A binder for the CRISPR-associated endoribonuclease Cas2 faces a chemically mixed surface, where nonpolar side chains lie among charged and polar groups on strands and loops. Covering the former displaces water favorably, but burying the latter is costly unless they find new partners. The binder here is a helical miniprotein of 90 residues. All structures and binding effects described below are predicted by computer, and none is measured.

Target sequence: MKSNYIVCYDITNEKRLRQVFKTLKGIGTHIQYSVFFCKLTWQELTGLKEKLEGIIDGNEDDIRIYPLPSNSKCVVLGQGDRIPEGVEMFL

Starting binder: SLEERRRELRERIRERAYRRLRRMVEALEAAARLGFDVSPLYEQLAESLRELLAEVRRRAEEEGEPDPELEEAAVVVEKRLRELREAQAQ

Computed backbone of the complex, before any changes:
């Protein structure tokens, strides 16, 4: 029931960054700068999304959650980048 | 002034685009290091990068707003993606 995820983030505020890092450290493995690997059930993923949404600034911050292996789109939290329509890799 | 604000906004948008391009490459590298088949993620990223480049070039030609720094960054990212794809095909 657990699936594999790569979580990467771009947080512009130091306090929010520490909170995001602490949250991810509690549920996954730090791979490299701003990247975590997590094995999560759907319920755990939902809880993670809710917690991260409560931390980030949706206008300045970006978190991307990539399911692996997957033909699904990544989950994007936050927005603040100018991207052509139909391009979702930065959102 | 309004012109100064527009310039600052464009620079912030450019910086965010550069950071996010780097983050995507980092995600692919992390998944590959863990032994996952990153082909679906690569295709998704490569398509998005091509669309970004097309938009940057369109604005340079049609609106007279060249962004050589973002274009150069996108070319560098494309090279890294190609190298990663070739490494994983082995």
């Amino acid at each position: 029931m657990k699936s594999n995820y790569i979580v990467c983030y771009d947080i512009t505020n130091e306090k929010r960054l520490r909170q995001v890092f602490k949250t991810l450290k509690g549920i996954g493995t730090h791979i490299q700068y701003s990247v975590f690997f997590c094995k999560l059930t759907w319920q755990e993923l939902t809880g993670l999304k809710e917690k991260l949404e409560g931390i980030i600034d949706g206008n300045e911050d970006d978190i991307r959650i990539y399911p692996l292996p997957s033909n699904s789109k990544c989950v994007v939290l936050g927005q603040g980048d100018r991207i052509p329509e139909g391009v979702e890799m930065f959102l | 002034s309004l012109e100064e604000r527009r310039r600052e906004l464009r620079e912030r948008i450019r910086e965010r685009a550069y950071r996010r391009l780097r983050r995507m490459v980092e995600a692919l590298e992390a998944a590959a290091r863990l032994g996952f088949d990153v082909s679906p993620l690569y295709e998704q990223l490569a398509e998005s990068l091509r669309e970004l480049l097309a938009e940057v070039r369109r604005r340079a030609e049609e609106e007279g707003e060249p962004d050589p720094e973002l274009e150069e960054a996108a070319v560098v990212v494309e090279k890294r993606l190609r190298e990663l794809r070739e490494a994983q095909a082995q």

Each candidate is made from, and compared with, the best design so far, called the parent. Changes are always in the binder, and residues of Cas2 are marked as the target's.

## Candidate 1: R33M, L52M, R59Y

R33M lies in the first helix, with L52M and R59Y in the second. The starting design has no reliable placement on the target, so the old residues have no contacts to assign.

Computed binding goes up, and this candidate becomes the parent. M33 rests against target I31, while M52 and Y59 make no lasting contact. Methionine plausibly suits an isoleucine neighbor better than charged arginine does, though any of the changes could contribute.

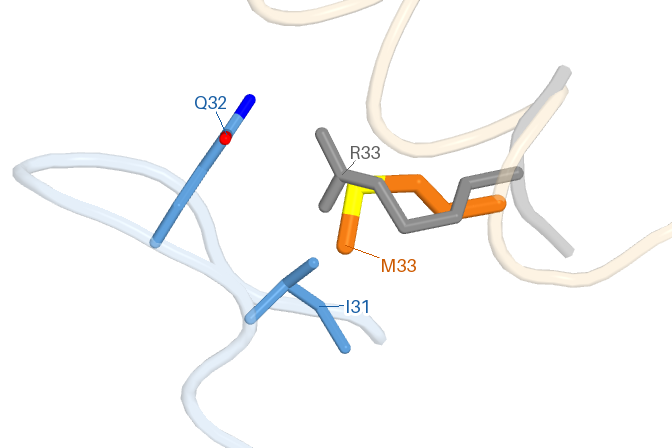
R33M near target I31 and Q32, with the old side chain in gray, the new one in orange and the target's residues in blue. Throughout, dashed lines are the polar contacts of just the one model drawn; the description keeps to bonds found in a majority of the models.

## Candidate 2: M33F, Y59L

M33F puts a rigid ring in place of the flexible chain touching target I31. Y59L alters a residue with no regular partner.

By the model, this candidate is less likely to bind, and its placement becomes uncertain. Phenylalanine may adapt less readily than methionine, but the loss of Y59 could also matter.

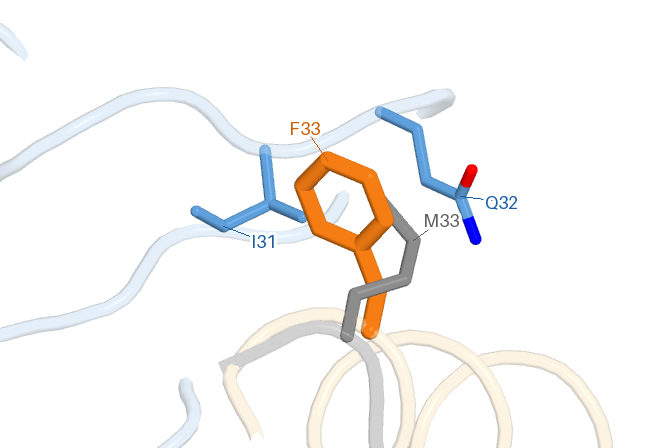
M33F beside target I31 and Q32.

## Candidate 3: R20L, L34V, F36I

In the first helix, R20 lies against target R64, despite their shared charge, and hydrogen-bonds to the backbone of target G80. L34 touches target I31 and F37, and F36, in the following loop, touches target N4, F37 and L68.

Computed binding drops sharply, leaving no dependable arrangement. Leucine cannot make arginine's side-chain hydrogen bond, and valine and isoleucine offer less surface than the residues they replace. Any of these losses could be responsible.

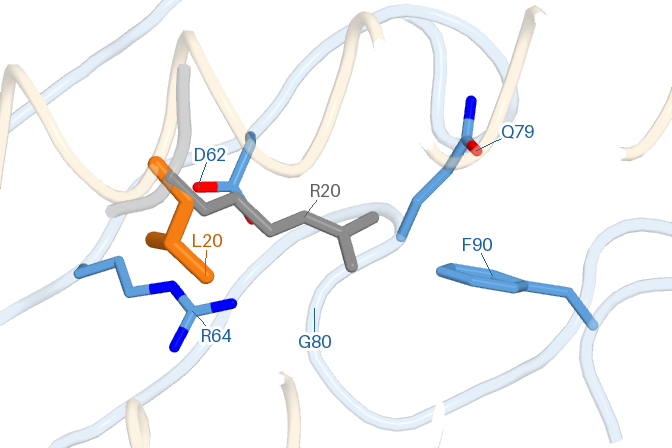
R20L, overlaid on the parent's pose, near target D62, R64, Q79 and G80.

## Candidate 4: A30N, V56S

A30, in the first helix, sets its methyl group against target I31. V56, in the second, has no consistent contact with the target.

The model finds binding much less likely and cannot settle on a placement. Asparagine may be too large and polar beside the isoleucine, and serine may weaken the binder's own helix.

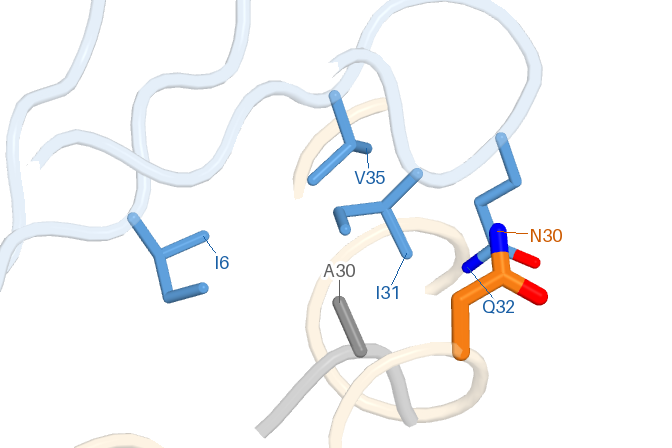
A30N, superimposed on the parent's pose, with target I6, I31, Q32 and V35.

## Candidate 5: R20M, A30Y, E55D

R20M replaces the arginine that meets target R64 and G80, and A30Y enlarges the residue on target I31. E55D shortens a second-helix side chain that has no steady partner.

Computed binding falls steeply, and the complex is no longer well defined. Methionine keeps much of arginine's length without its polar tip, while tyrosine may crowd a space that fits alanine. The effects cannot be separated.

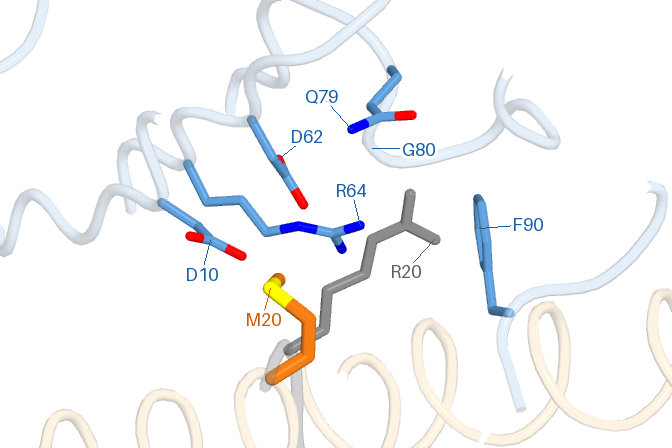
R20M among target D10, D62, R64 and G80.

## Candidate 6: R20S, R23E

Both changes remove arginines from the first helix. R20 contacts target R64 and G80, whereas R23 only grazes target C8, Y9 and D10.

This candidate is far less likely to bind, by the model, and has no convincing position on the target. Serine probably cannot reach the partners of R20, and glutamate may be repelled by target D10.

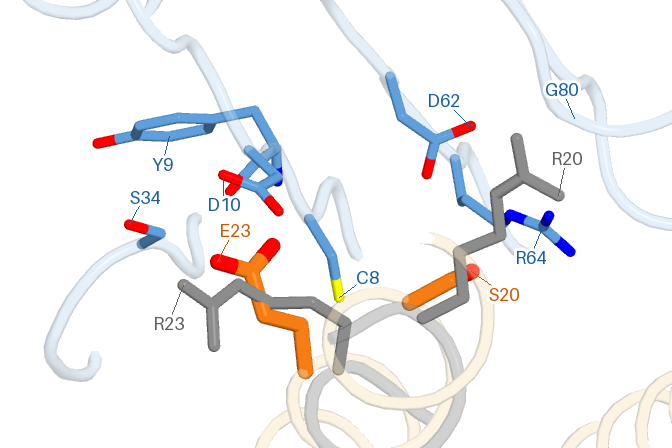
R23E and R20S, laid onto the parent's pose, near target C8, Y9, D10, R64 and G80.

## Candidate 7: R23L, P40G

R23L makes the residue skimming target C8, Y9 and D10 nonpolar. P40G removes a proline that touches target S70 from early in the second helix.

Computed binding rises greatly, making this the new parent. L23 sits against target Y9 and D10, while G40 only brushes target S70. Compact leucine may fit here without the cost of burying a charge, and glycine may let the helix settle differently. Neither change is tested alone.

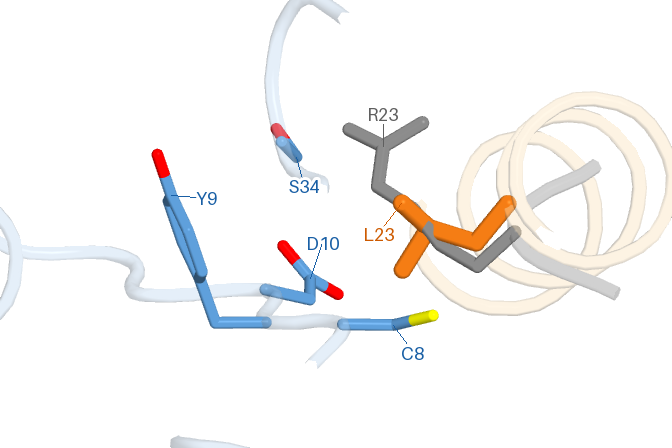
R23L next to target C8, Y9, D10 and S34.

## Candidate 8: L23R, M33R, E63D

Arginine returns in place of L23, which rests on target Y9 and D10, and M33, now only lightly touching target I31 and Q32. E63D shortens a second-helix residue that contacts target L91.

The model rates binding as much less likely. R23 turns to target Y33 and S34, R33 hydrogen-bonds to target Q32, and D63 has no lasting contact. The new polar interaction apparently fails to repay what is lost, consistent with a preference for nonpolar residues at 23, 33 or both.

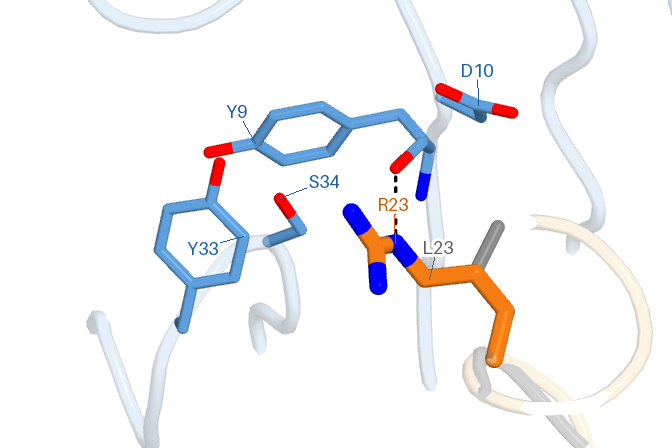
L23R with target Y9, D10, Y33 and S34.

## Candidate 9: G40L, L45Y

Both changes add bulk to the second helix, where G40 brushes target S70 and L45 leans on target Y66.

Computed binding goes down by a wide margin, and the binder shifts. Y45 still meets target Y66, L40 finds no steady partner, and L23 gains contact with target D62. Binder Q44, however, loses its contact with target K73 and its hydrogen bond to the backbone of target C74. The larger side chains may push the helix out of register.

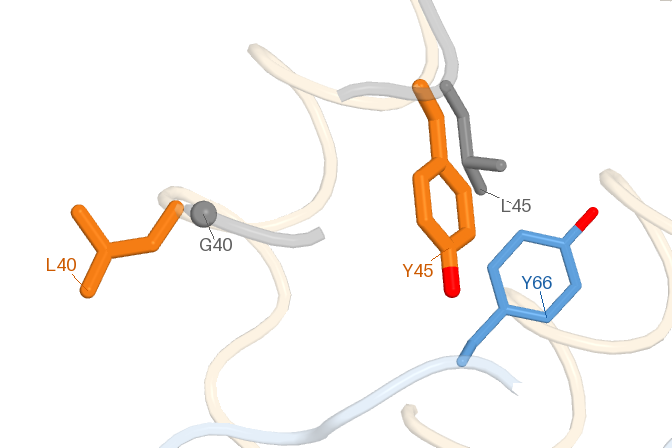
L45Y and G40L with target Y66, showing the old binder laid onto the new pose.

## Candidate 10: A27I, E29R

In the first helix, A27 just reaches target I6, C8, V35 and Y66, and E29 hydrogen-bonds to target Q32.

Binding becomes far less likely in the model, with no trustworthy placement. Isoleucine could overfill the space, or the charge reversal could disrupt the bond to target Q32. The pair does not show whether position 27 has room to grow.

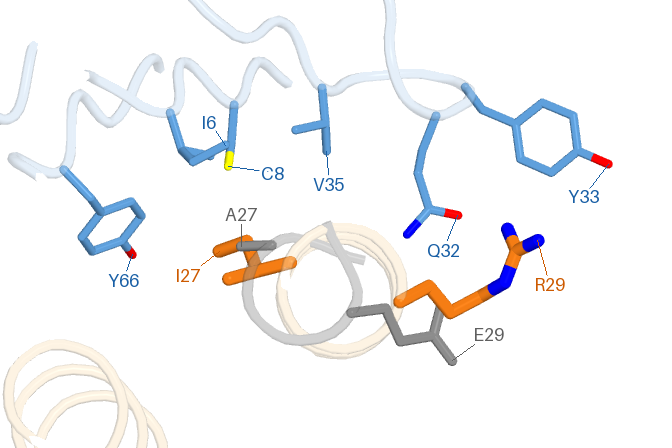
A27I and E29R, overlaid on the parent's pose, near target I6, C8, Q32, V35 and Y66.

## Candidate 11: A31N, F36K, S48E

A31, in the first helix, touches target L68, as does F36, which also meets target N4 and F37. S48, in the second helix, lies at the edge of contact with target R64 and D81.

Computed binding declines heavily, and the model cannot place the binder with confidence. An amide and a charge probably make poor covers for the target's leucine and phenylalanine, though the added acid at 48 may contribute too.

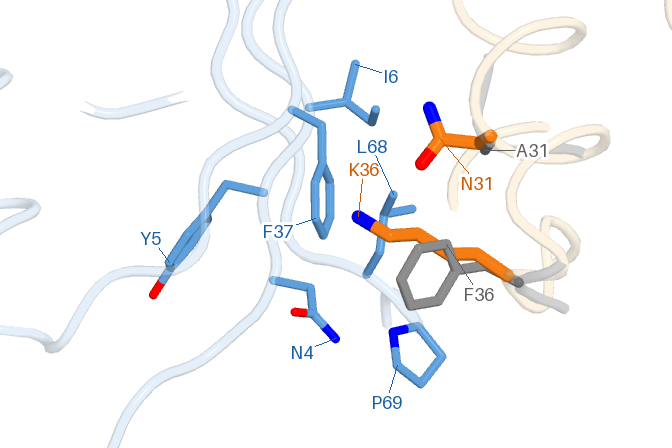
F36K and A31N, superimposed on the parent's pose, near target N4, I6, F37 and L68.

## Candidate 12: A30G, Q44N

Each change trims one carbon. A30 contacts target I31 and V35, while Q44, in the second helix, lies against target K73 and hydrogen-bonds to the backbone of target S72 and C74.

The candidate is less likely to bind, by the model. G30 only skims target I6, I31 and Q32, and N44 keeps just the bond to target S72. Glutamine's reach and alanine's methyl both appear useful, in unknown proportions.

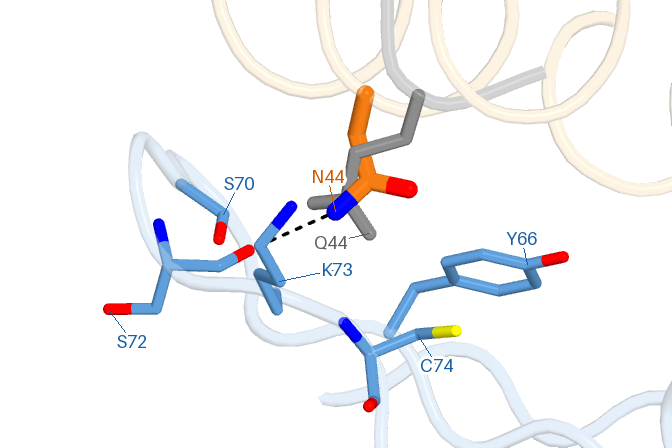
Q44N beside target Y66, S70, S72, K73 and C74.

## Candidate 13: I13R, E55N

I13, in the first helix, rests on target I83, which E55 approaches loosely from the second.

Computed binding stays about level, and the parent is retained. R13 now meets target L91 and N55 meets target M89, while binder L9 loses target V87. The target's C-terminal stretch seems to allow one set of contacts to be traded for another.

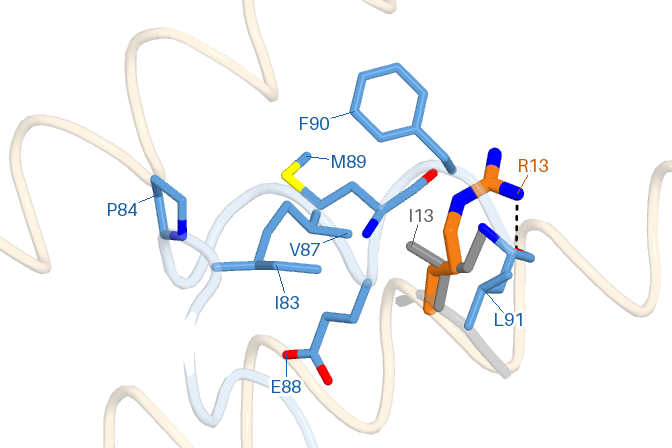
I13R near target I83, V87, M89 and L91.

## Candidate 14: R20F, A27E

In this parent, R20 forms a salt bridge with target D81 while staying close to target R64. A27 lightly touches target I6, C8, V35 and Y66.

The model makes this candidate much less likely to bind, and no clear placement emerges. Phenylalanine cannot form the salt bridge, and glutamate would bring a charge into largely nonpolar surroundings. Either could account for the result.

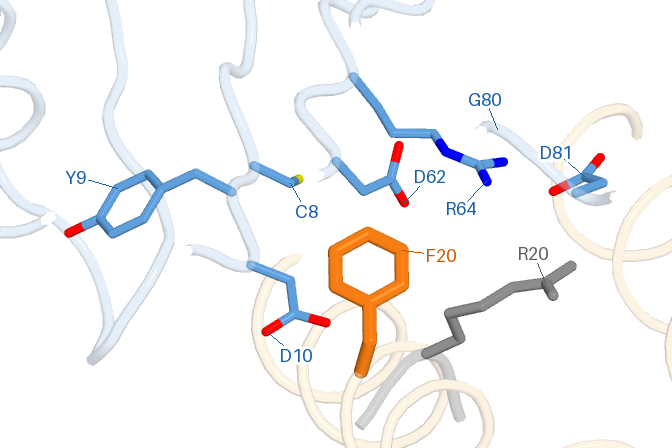
R20F, laid onto the parent's pose, with target D10, D62, R64, G80 and D81.

## Candidate 15: R22K, L23Y

These changes are neighbors in the first helix. R22 grazes target Y33, and L23 sits on target Y9 and D10.

Computed binding goes down. K22 still grazes target Y33, while Y23 spreads over target C8, Y9, D10, D62 and R64, hydrogen-bonding to the backbone of both aspartates. Binder R16 gains target P84, but Q44 loses target K73. The richer contacts do not explain the decline, although burying the target's charged groups may carry a cost.

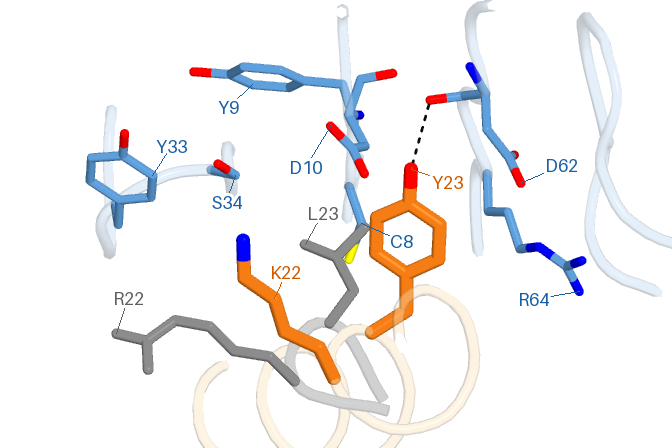
L23Y and R22K among target Y9, D10, Y33, D62 and R64.

## Candidate 16: L34Y, E47I

L34 lies against target I31 and F37. E47, in the second helix, forms a salt bridge with target K73.

By the model, the chance of binding falls a long way, and the binder's position becomes unreliable. Tyrosine may be too bulky or polar for the leucine's spot, and isoleucine gives up the charge pairing.

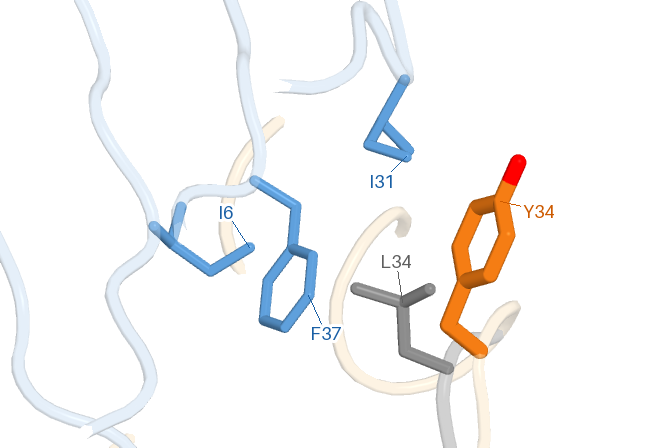
L34Y, overlaid on the parent's pose, with target I6, I31 and F37.

## Candidate 17: A27V, V38I

Both changes modestly enlarge nonpolar residues. A27 is in faint contact with target I6, C8, V35 and Y66, while V38, in the second helix, has no regular target partner.

Computed binding goes up, and the changes are kept. V27 presses against target I6, C8 and Y66, whereas I38 still makes no lasting contact. Valine probably fills space that alanine leaves open, although an indirect effect of I38 remains possible. The earlier decline with isoleucine at 27 could reflect its extra carbon or the accompanying E29R.

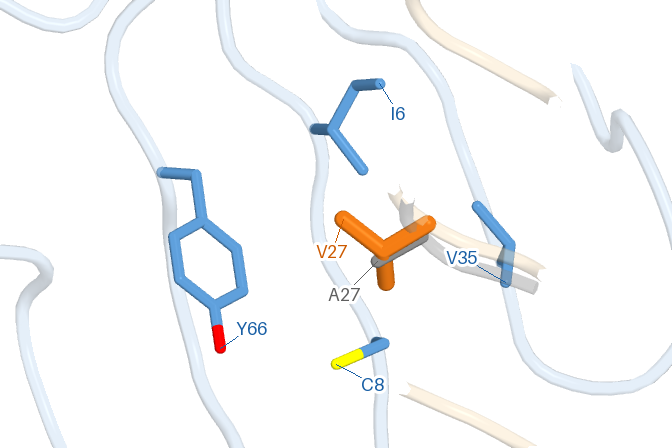
A27V against target I6, C8, V35 and Y66.

## The resulting design

Candidate 17 is the best overall, carrying R23L, A27V, R33M, V38I, P40G, L52M and R59Y. Its computed binding is far above that of the start, and its interface is predicted with confidence.

Final binder: SLEERRRELRERIRERAYRRLRLMVEVLEAAAMLGFDISGLYEQLAESLREMLAEVRRYAEEEGEPDPELEEAAVVVEKRLRELREAQAQ

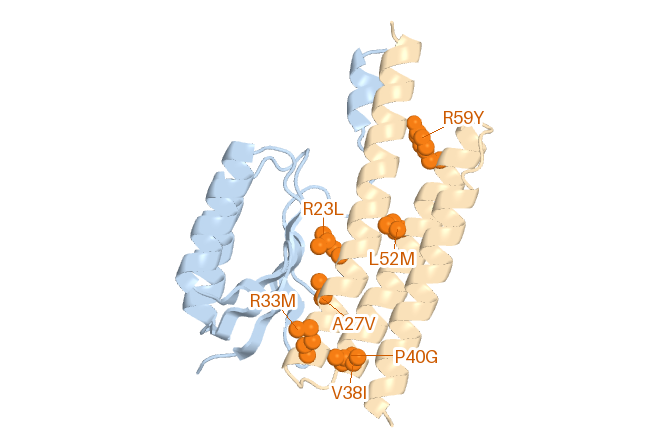
The whole final complex, with the target in pale blue, the binder in pale orange and side chains that differ from the start as orange spheres.

## What this target wants

The predictions favor closely sized nonpolar residues over the target's strands. Binder V27 covers target I6, C8 and Y66, A30 and L34 cover target I31, and F36 meets target F37 and L68. L41 and L45 also lean on target Y66. Farther along, binder L2, L9, I13 and Y59 contact the target's C-terminal stretch, which seems more tolerant of substitution. L23 and M33 arrive with predicted gains, though neither is among the final model's main contacts.

Around this core, the models favor polar side chains long enough to reach their partners. Binder R19 pairs with target D10 and R20 with target D81, and every candidate replacing R20 loses its placement. Q44 hydrogen-bonds to target S70 and the backbone of target S72 and C74.

The predictions argue against charged or polar residues at binder positions 27, 30 and 36, aromatic bulk at 23, 30, 34 and 45, and shortening Q44. Since every candidate combines changes, these preferences are inferences, and they point to snug fit as a better guide than added contact alone.